# Nanobody design against a Bradyrhizobium DUF2336 protein

Target, a DUF2336 domain-containing protein from Bradyrhizobium: MTVIASPDLIAKLDDVLRAGSPDLRTRMLQEVAGLFLDDAHRLSERQVGLFDDILIRLTESVELRTLTTLSRSLADLHLVPRELARRLANHDDADVAAPILRNCACIPDADLIDIAWMRAEGHLCAIAGRKAVNQELTDILLMRGDSNVLRALASNPGADMTSAGLAMMVDAAERDGDIAAALVSRKDLPHHVLADLVMRSTPRQQARLFRIARPEFQHAIRAAIDAGLAAKPLQAV

Starting nanobody: QVQLQESGGGLVQAGGSLRLSCAASGNISSNDPMGWYRQAPGKEREFVAAIFIVGITYYADSVKGRFTISRDNAKNTVYLQMNSLKPEDTAVYYCASTKLEYWGQGTQVTVSS

Backbone model:
Amino acid sequence: MTVIASPDLIAKLDDVLRAGSPDLRTRMLQEVAGLFLDDAHRLSERQVGLFDDILIRLTESVELRTLTTLSRSLADLHLVPRELARRLANHDDADVAAPILRNCACIPDADLIDIAWMRAEGHLCAIAGRKAVNQELTDILLMRGDSNVLRALASNPGADMTSAGLAMMVDAAERDGDIAAALVSRKDLPHHVLADLVMRSTPRQQARLFRIARPEFQHAIRAAIDAGLAAKPLQAV
Amino acid sequence: QVQLQESGGGLVQAGGSLRLSCAASGNISSNDPMGWYRQAPGKEREFVAAIFIVGITYYADSVKGRFTISRDNAKNTVYLQMNSLKPEDTAVYYCASTKLEYWGQGTQVTVSS
Repeated sequence: MTVIASPDLIAKLDDVLRAGSPDLRTRMLQEVAGLFLDDAHRLSERQVGLFDDILIRLTESVELRTLTTLSRSLADLHLVPRELARRLANHDDADVAAPILRNCACIPDADLIDIAWMRAEGHLCAIAGRKAVNQELTDILLMRGDSNVLRALASNPGADMTSAGLAMMVDAAERDGDIAAALVSRKDLPHHVLADLVMRSTPRQQARLFRIARPEFQHAIRAAIDAGLAAKPLQAV
Repeated sequence: QVQLQESGGGLVQAGGSLRLSCAASGNISSNDPMGWYRQAPGKEREFVAAIFIVGITYYADSVKGRFTISRDNAKNTVYLQMNSLKPEDTAVYYCASTKLEYWGQGTQVTVSS
């Protein structure tokens, strides 16, 4: 099926939007989105741009469930309607924004940074789950995020953390064993950070970390435990 | 119980300078990340600058090179030095914790052409 986008179609769409009901708008959105998704692999950038213009108009005043479904459908596409994707990423509802924020390669880093500075935990968690999160974005998420965001970053091998960011993670891990467990599972964790984490942990948590940690870390964990025991004063009676 | 109090706003000519202050009181650590946000008339609030642990700073692209955030831990105060001010910098400036739990009341900055 060949998609035909013309000025006559856009004008007809504007007339429908001025007169149409919410149900008609939702049905048209689903039909046009279906057409786009069926042919997305064959469309030129110009054709994707025309779908972008149409879909933006159709997504106004539709239910959140419909927008969330659309967001999920677009999130993994190689070539997406760029302005639609940006609008979904900036949506107030985190369920609408999250699929795009987590997975869409088309969202510029500047937009992700702006969202990370302004939005709440749902948006931040989605960004924290991206395949790659650069050092600046990781620092912002650490500054602003609650424990769920920090767990997401700790579990994300693509989160590039600074020395300052890792120090914040270790501080958080003292009060959150799931963060601690995620950190010791990372391939990129420096041994001095691992040692600091272990030294701050209770004996119960140290045993858990030893069981979970990557095999190459197990000797370092044992060494940190032994060093901590040697440093402890004798308990008075 | 954390209170943030901004000061230093006012009217200034384009190209001029202002220094904003944010005094923090209550249970706020000198290592807690702090930031400045602004809201121009008819626009959404936007990020301006933040200071992270160990003095690492971040700036919005629109103010980079003109604004400097700094911190005096002894006074528990965060500053925003604003140089080369432009009319588009006109806004209410808010001091906030970066988790956005605590906000100041805001201070008006007006840059005339």

## The site

The site is largely helical. The nanobody's framework meets the target's Trp117 and Met118. Its CDR2 lies across the target's Trp117, Asp139, Met143, Ala164 and Met168, its CDR1 touches Met143, and its CDR3 reaches Arg144 and Gly145.

Structures and changes in binding all come from computation, with nothing measured at the bench. Every edit is made to the nanobody, on the best design so far (the running best). Numbering is sequential along each chain and follows no antibody scheme.

## CDR3 and the target's Arg144

When introduced together, threonine 98 to alanine and lysine 99 to glycine are predicted to impair binding severely. In the starting binder, Thr98 hydrogen-bonds through its backbone to the target's Arg144, while Lys99 lies against Arg144 and bonds to the backbone of Gly145. The edited binder cannot be placed reliably on the target. Trimming both side chains may leave the loop too loose, though neither edit can be singled out.

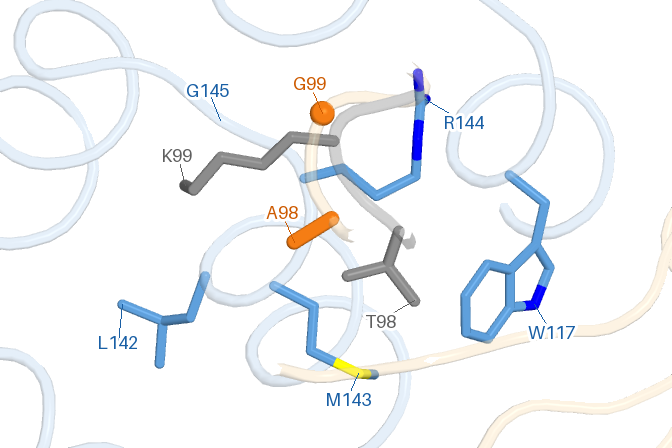
Threonine 98 to alanine and lysine 99 to glycine, laid onto the earlier pose near the target's Met143, Arg144 and Gly145, with old side chains gray, new ones orange and target residues blue. Here and below, any dashes link polar atoms that lie close in one sampled model; the description keeps to bonds found in a majority of the models.

## CDR2 over the target's Met143 and Trp117

The binder bearing phenylalanine 52 to tryptophan outperforms the running best in the prediction. Both rings rest on the target's Asp139, Met143 and Met168, so the gain involves no new partner. The broader indole probably covers the two flexible, nonpolar methionines more fully. Trp52 is carried forward.

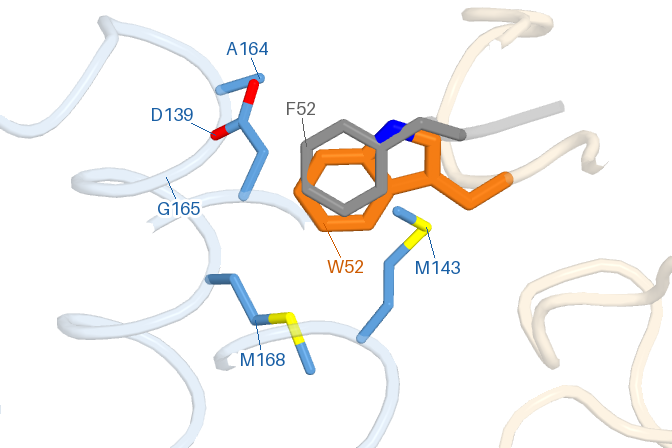
Phenylalanine 52 to tryptophan, beside the target's Asp139, Met143 and Met168.

Predicted affinity after alanine 50 to serine stands far below that of the running best. Serine touches the target's Trp117 just as alanine does, and the binder's Thr98 even gains packing against Met143 and Arg144, so the contacts do not explain the drop. One possibility is that burying a hydroxyl beside the ring is costly. Ala50 stays.

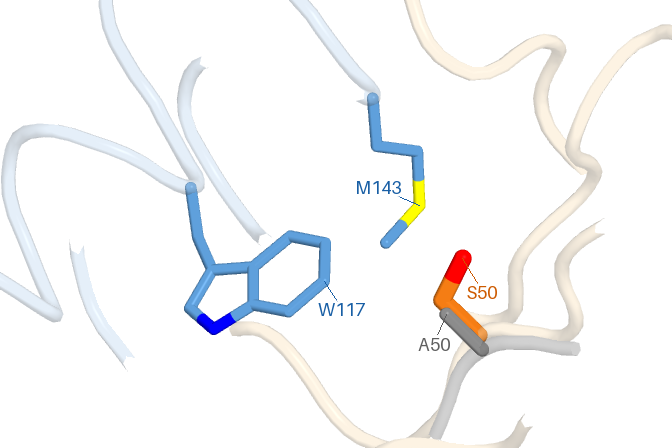
Alanine 50 to serine, with the target's Trp117 and Met143.

## CDR3 positions 98 to 100

Modelled binding with threonine 98 to tyrosine worsens. Threonine's backbone bond to the target's Arg144 disappears, and tyrosine finds no lasting contact. The binder's Lys99 also loses the salt bridge to the target's Asp146 that it makes in the running best, suggesting that the bulky ring shifts the loop.

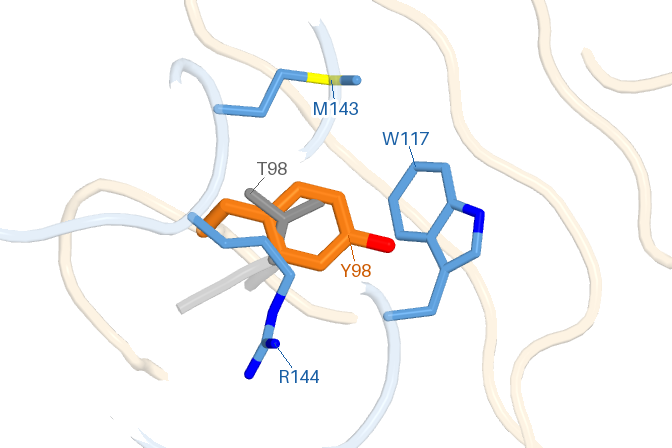
Threonine 98 to tyrosine, near the target's Trp117, Met143 and Arg144.

As for threonine 98 to alanine with lysine 99 to glycine, now on the Trp52 binder, the design is expected to bind much more loosely. Ala98 keeps the backbone bond to the target's Arg144, which needs no particular side chain. Gly99 only grazes Arg144 and cannot pair with Asp146 as lysine does. This points toward position 99, without isolating it. Added contacts from the binder's Ala50 and Ile53 to the target's Met143 and Met168, respectively, do not compensate.

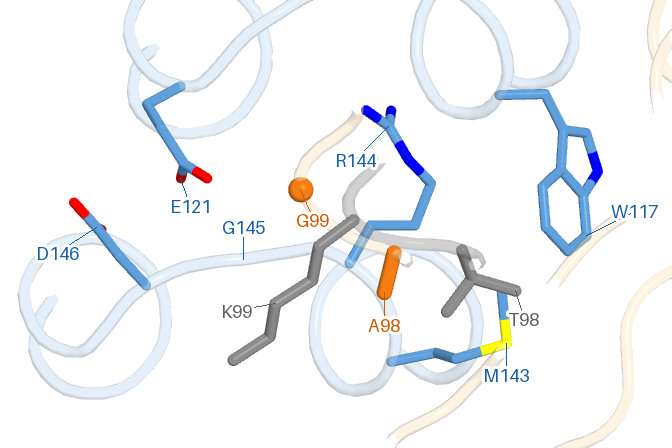
Threonine 98 to alanine and lysine 99 to glycine, with the target's Arg144, Gly145 and Asp146.

When introduced into this binder, leucine 100 to glutamate impairs predicted binding. Leucine sits against the target's Met118 and Arg144, whereas glutamate holds no consistent contact, and the binder's Lys99 again loses its bridge to Asp146. An acid might seem a natural partner for arginine, but this spot appears to prefer nonpolar packing. None of these CDR3 edits is kept.

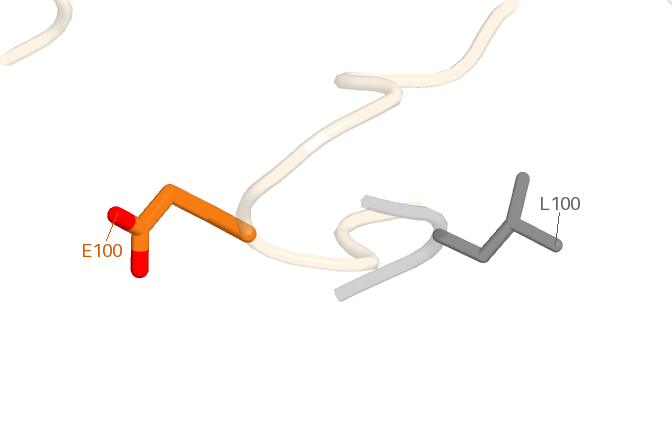
Leucine 100 to glutamate, with the old binder laid onto the new pose and no target residue close enough to draw.

## Both loops, from the target's Asp139 to Arg144

The binder bearing isoleucine 56 to arginine and lysine 99 to arginine is predicted to outperform the running best by a wide margin. Ile56 only brushes the target's Ala164, while Arg56 forms a salt bridge with Asp139. Arg99 lies against the target's Arg144 as lysine did, but lacks the bridge to Asp146. Elsewhere, the binder's Ile53 gains contact with Ala164 and its Leu100 with Trp117, while its Thr98 loses the backbone bond to Arg144.

The new charge pair is a plausible source of the gain, but the edits arrive together and share the credit. Both arginines are carried forward.

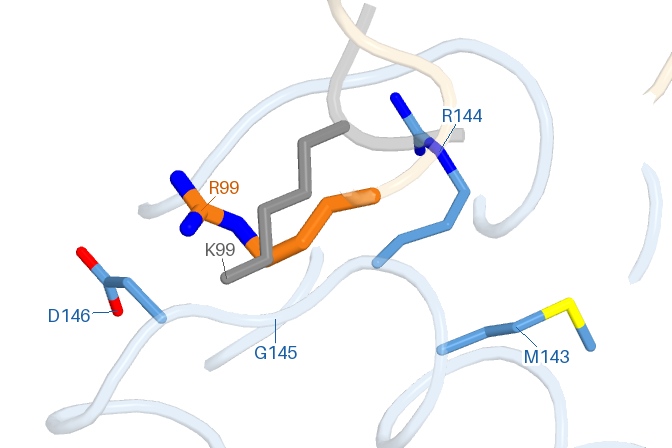
Lysine 99 to arginine, beside the target's Met143, Arg144, Gly145 and Asp146.

Computed affinity after arginine 99 to tyrosine and leucine 100 to aspartate stands well below that of the running best. The old pair covers the target's Arg144, with leucine also reaching Trp117. The new pair yields no trustworthy pose, so its contacts are unknown. Losing a flexible cation and replacing a nonpolar group with an acid could each contribute.

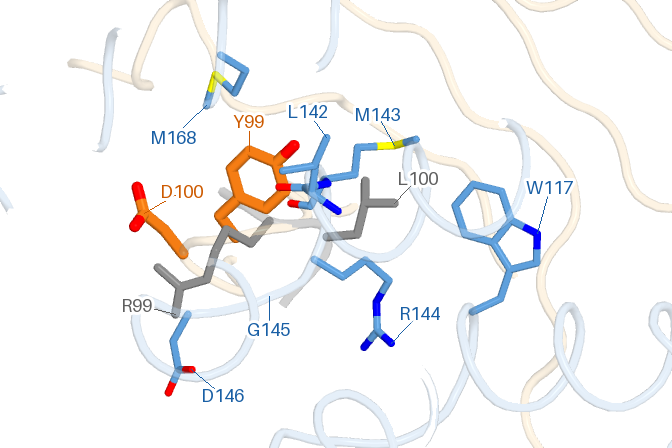
Arginine 99 to tyrosine and leucine 100 to aspartate, laid onto the earlier pose near the target's Trp117, Arg144 and Asp146.

Predicted binding with isoleucine 53 to threonine and tyrosine 58 to serine worsens sharply. Thr53 does not maintain isoleucine's contact with the target's Ala164. Tyr58 spans the target's Trp117, Asp139 and Met143 and hydrogen-bonds to Asp139, but serine retains only Trp117, presumably because it is too short. The binder's Leu100 also leaves Trp117. This design cannot apportion the loss between the edits.

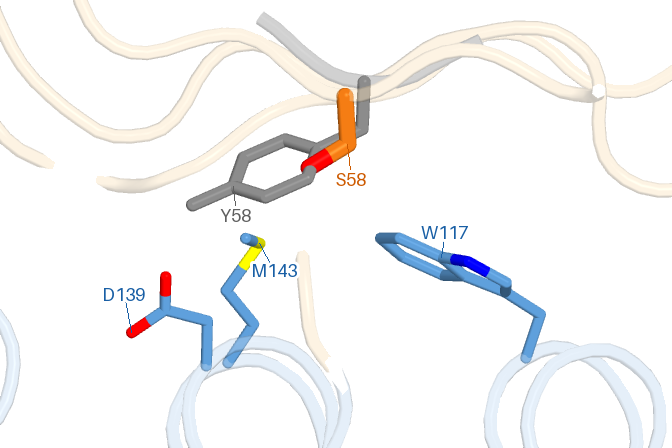
Tyrosine 58 to serine, with the target's Trp117, Asp139 and Met143.

With arginine 99 to lysine and leucine 100 to asparagine, the binder is modelled to hold the target far more loosely. Lys99 still meets the target's Arg144 and adds Gly145, and the binder's Trp52 picks up Ala164. Asn100, however, scarcely reaches Trp117 and Arg144, both of which leucine rests on. This fits a nonpolar preference at position 100, although the return to lysine may also cost something.

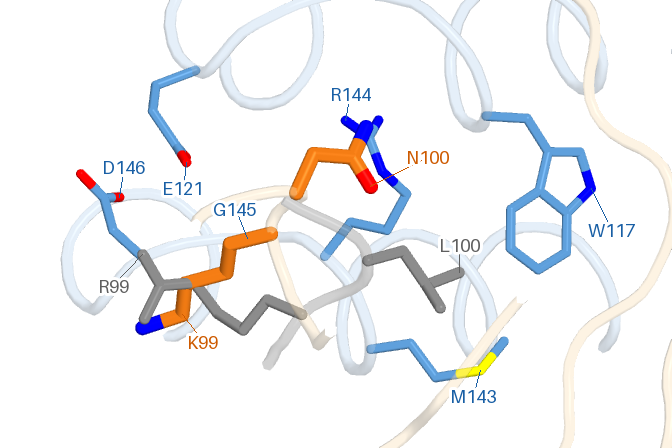
Arginine 99 to lysine and leucine 100 to asparagine, near the target's Trp117, Arg144 and Gly145.

Introduced alone, arginine 99 to tryptophan greatly impairs predicted binding. Arginine lies along the target's Arg144, but with tryptophan no dependable pose emerges. A rigid, uncharged ring may be a poor substitute for a long, flexible cation at this polar edge. The running best keeps Arg99 and Leu100.

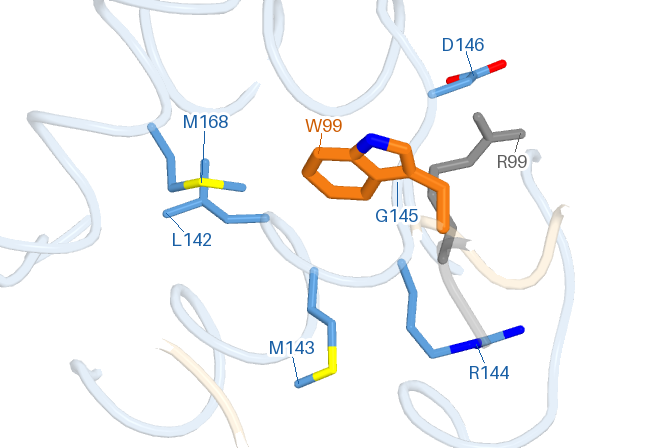
Arginine 99 to tryptophan, with the target's Met143, Arg144, Gly145 and Asp146.

## CDR2 along the target's helices

The binder bearing only isoleucine 53 to threonine is predicted to underperform the running best badly. Position 53 again loses the target's Ala164, and the binder's Leu100 again leaves Trp117. The binder's Arg56 now touches Ala164 and its Thr98 regains the bond to Arg144, without making up the difference. This small nonpolar patch seems to need isoleucine's longer hydrocarbon chain. Since this edit suffices for a large loss, its earlier pairing with Ser58 says little about serine's own cost.

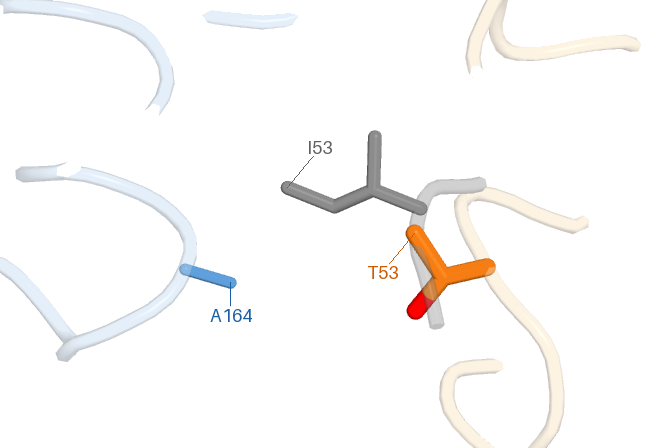
Isoleucine 53 to threonine, beside the target's Ala164.

Expected affinity after tyrosine 58 to leucine and leucine 100 to isoleucine falls far short of the running best. Leu58 retains the target's Trp117 and Met143 but loses Asp139, having no hydroxyl to offer it. Ile100 keeps neither of leucine's contacts, with Trp117 and Arg144, hinting that shape matters as well as hydrophobicity. The binder's Ile53 also leaves Ala164, while its Ala50 gains Met143. Either edit could be responsible.

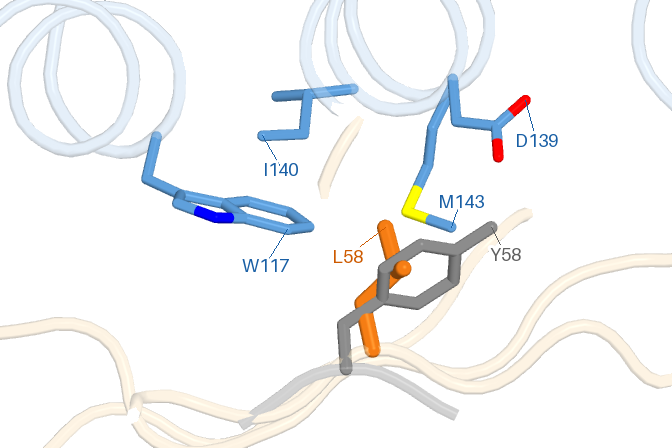
Tyrosine 58 to leucine, with the target's Trp117, Asp139 and Met143.

Modelled binding with alanine 50 to leucine worsens greatly. Alanine nestles against the target's Trp117, whereas the leucine design has no reliable placement. Together with the serine result, this suggests a tight pocket that suits a side chain both small and nonpolar. The running best is unchanged.

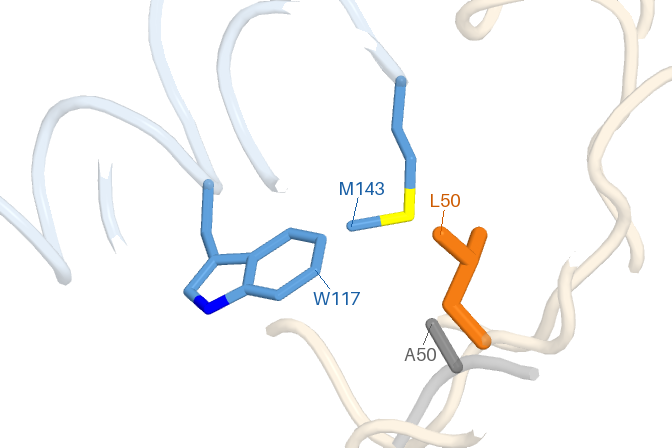
Alanine 50 to leucine, near the target's Trp117 and Met143.

## The whole interface

The best design overall carries phenylalanine 52 to tryptophan, isoleucine 56 to arginine and lysine 99 to arginine. It has a confidently modelled interface and is predicted to bind far better than the starting nanobody.

Final sequence: QVQLQESGGGLVQAGGSLRLSCAASGNISSNDPMGWYRQAPGKEREFVAAIWIVGRTYYADSVKGRFTISRDNAKNTVYLQMNSLKPEDTAVYYCASTRLEYWGQGTQVTVSS

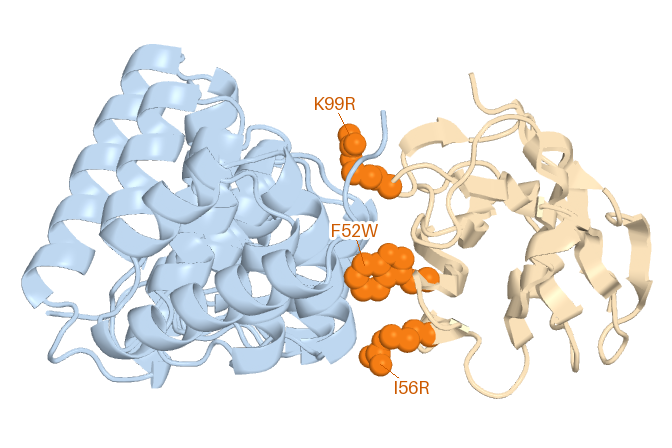
The final complex, with the target pale blue, the binder pale orange and the side chains that differ from the start as orange spheres.

## What this target wants

The predictions favor close nonpolar cover of the target's helices. A broad aromatic at binder position 52, tryptophan over phenylalanine, covers the target's Asp139, Leu142, Met143 and Met168. Small Ala50 fits against the target's Trp117, and Ile53 reaches its Ala164. The binder's Pro33, Tyr37 and Phe47 add contacts but remain untested.

The target's Asp139 is the polar anchor, taking a salt bridge from the binder's Arg56 and a hydrogen bond from its Tyr58. In CDR3, the predictions favor a long, basic side chain at position 99 against the target's Arg144, and leucine at 100 against Trp117 and Arg144. Support for Arg56, Tyr58 and arginine over lysine at 99 comes only from paired edits.

The predictions disfavor serine or leucine at binder position 50, threonine at 53, tyrosine at 98, tryptophan at 99 and glutamate at 100. Designs that shorten position 58, put glycine or tyrosine at 99, or otherwise replace Leu100 also fare poorly, though always alongside another edit.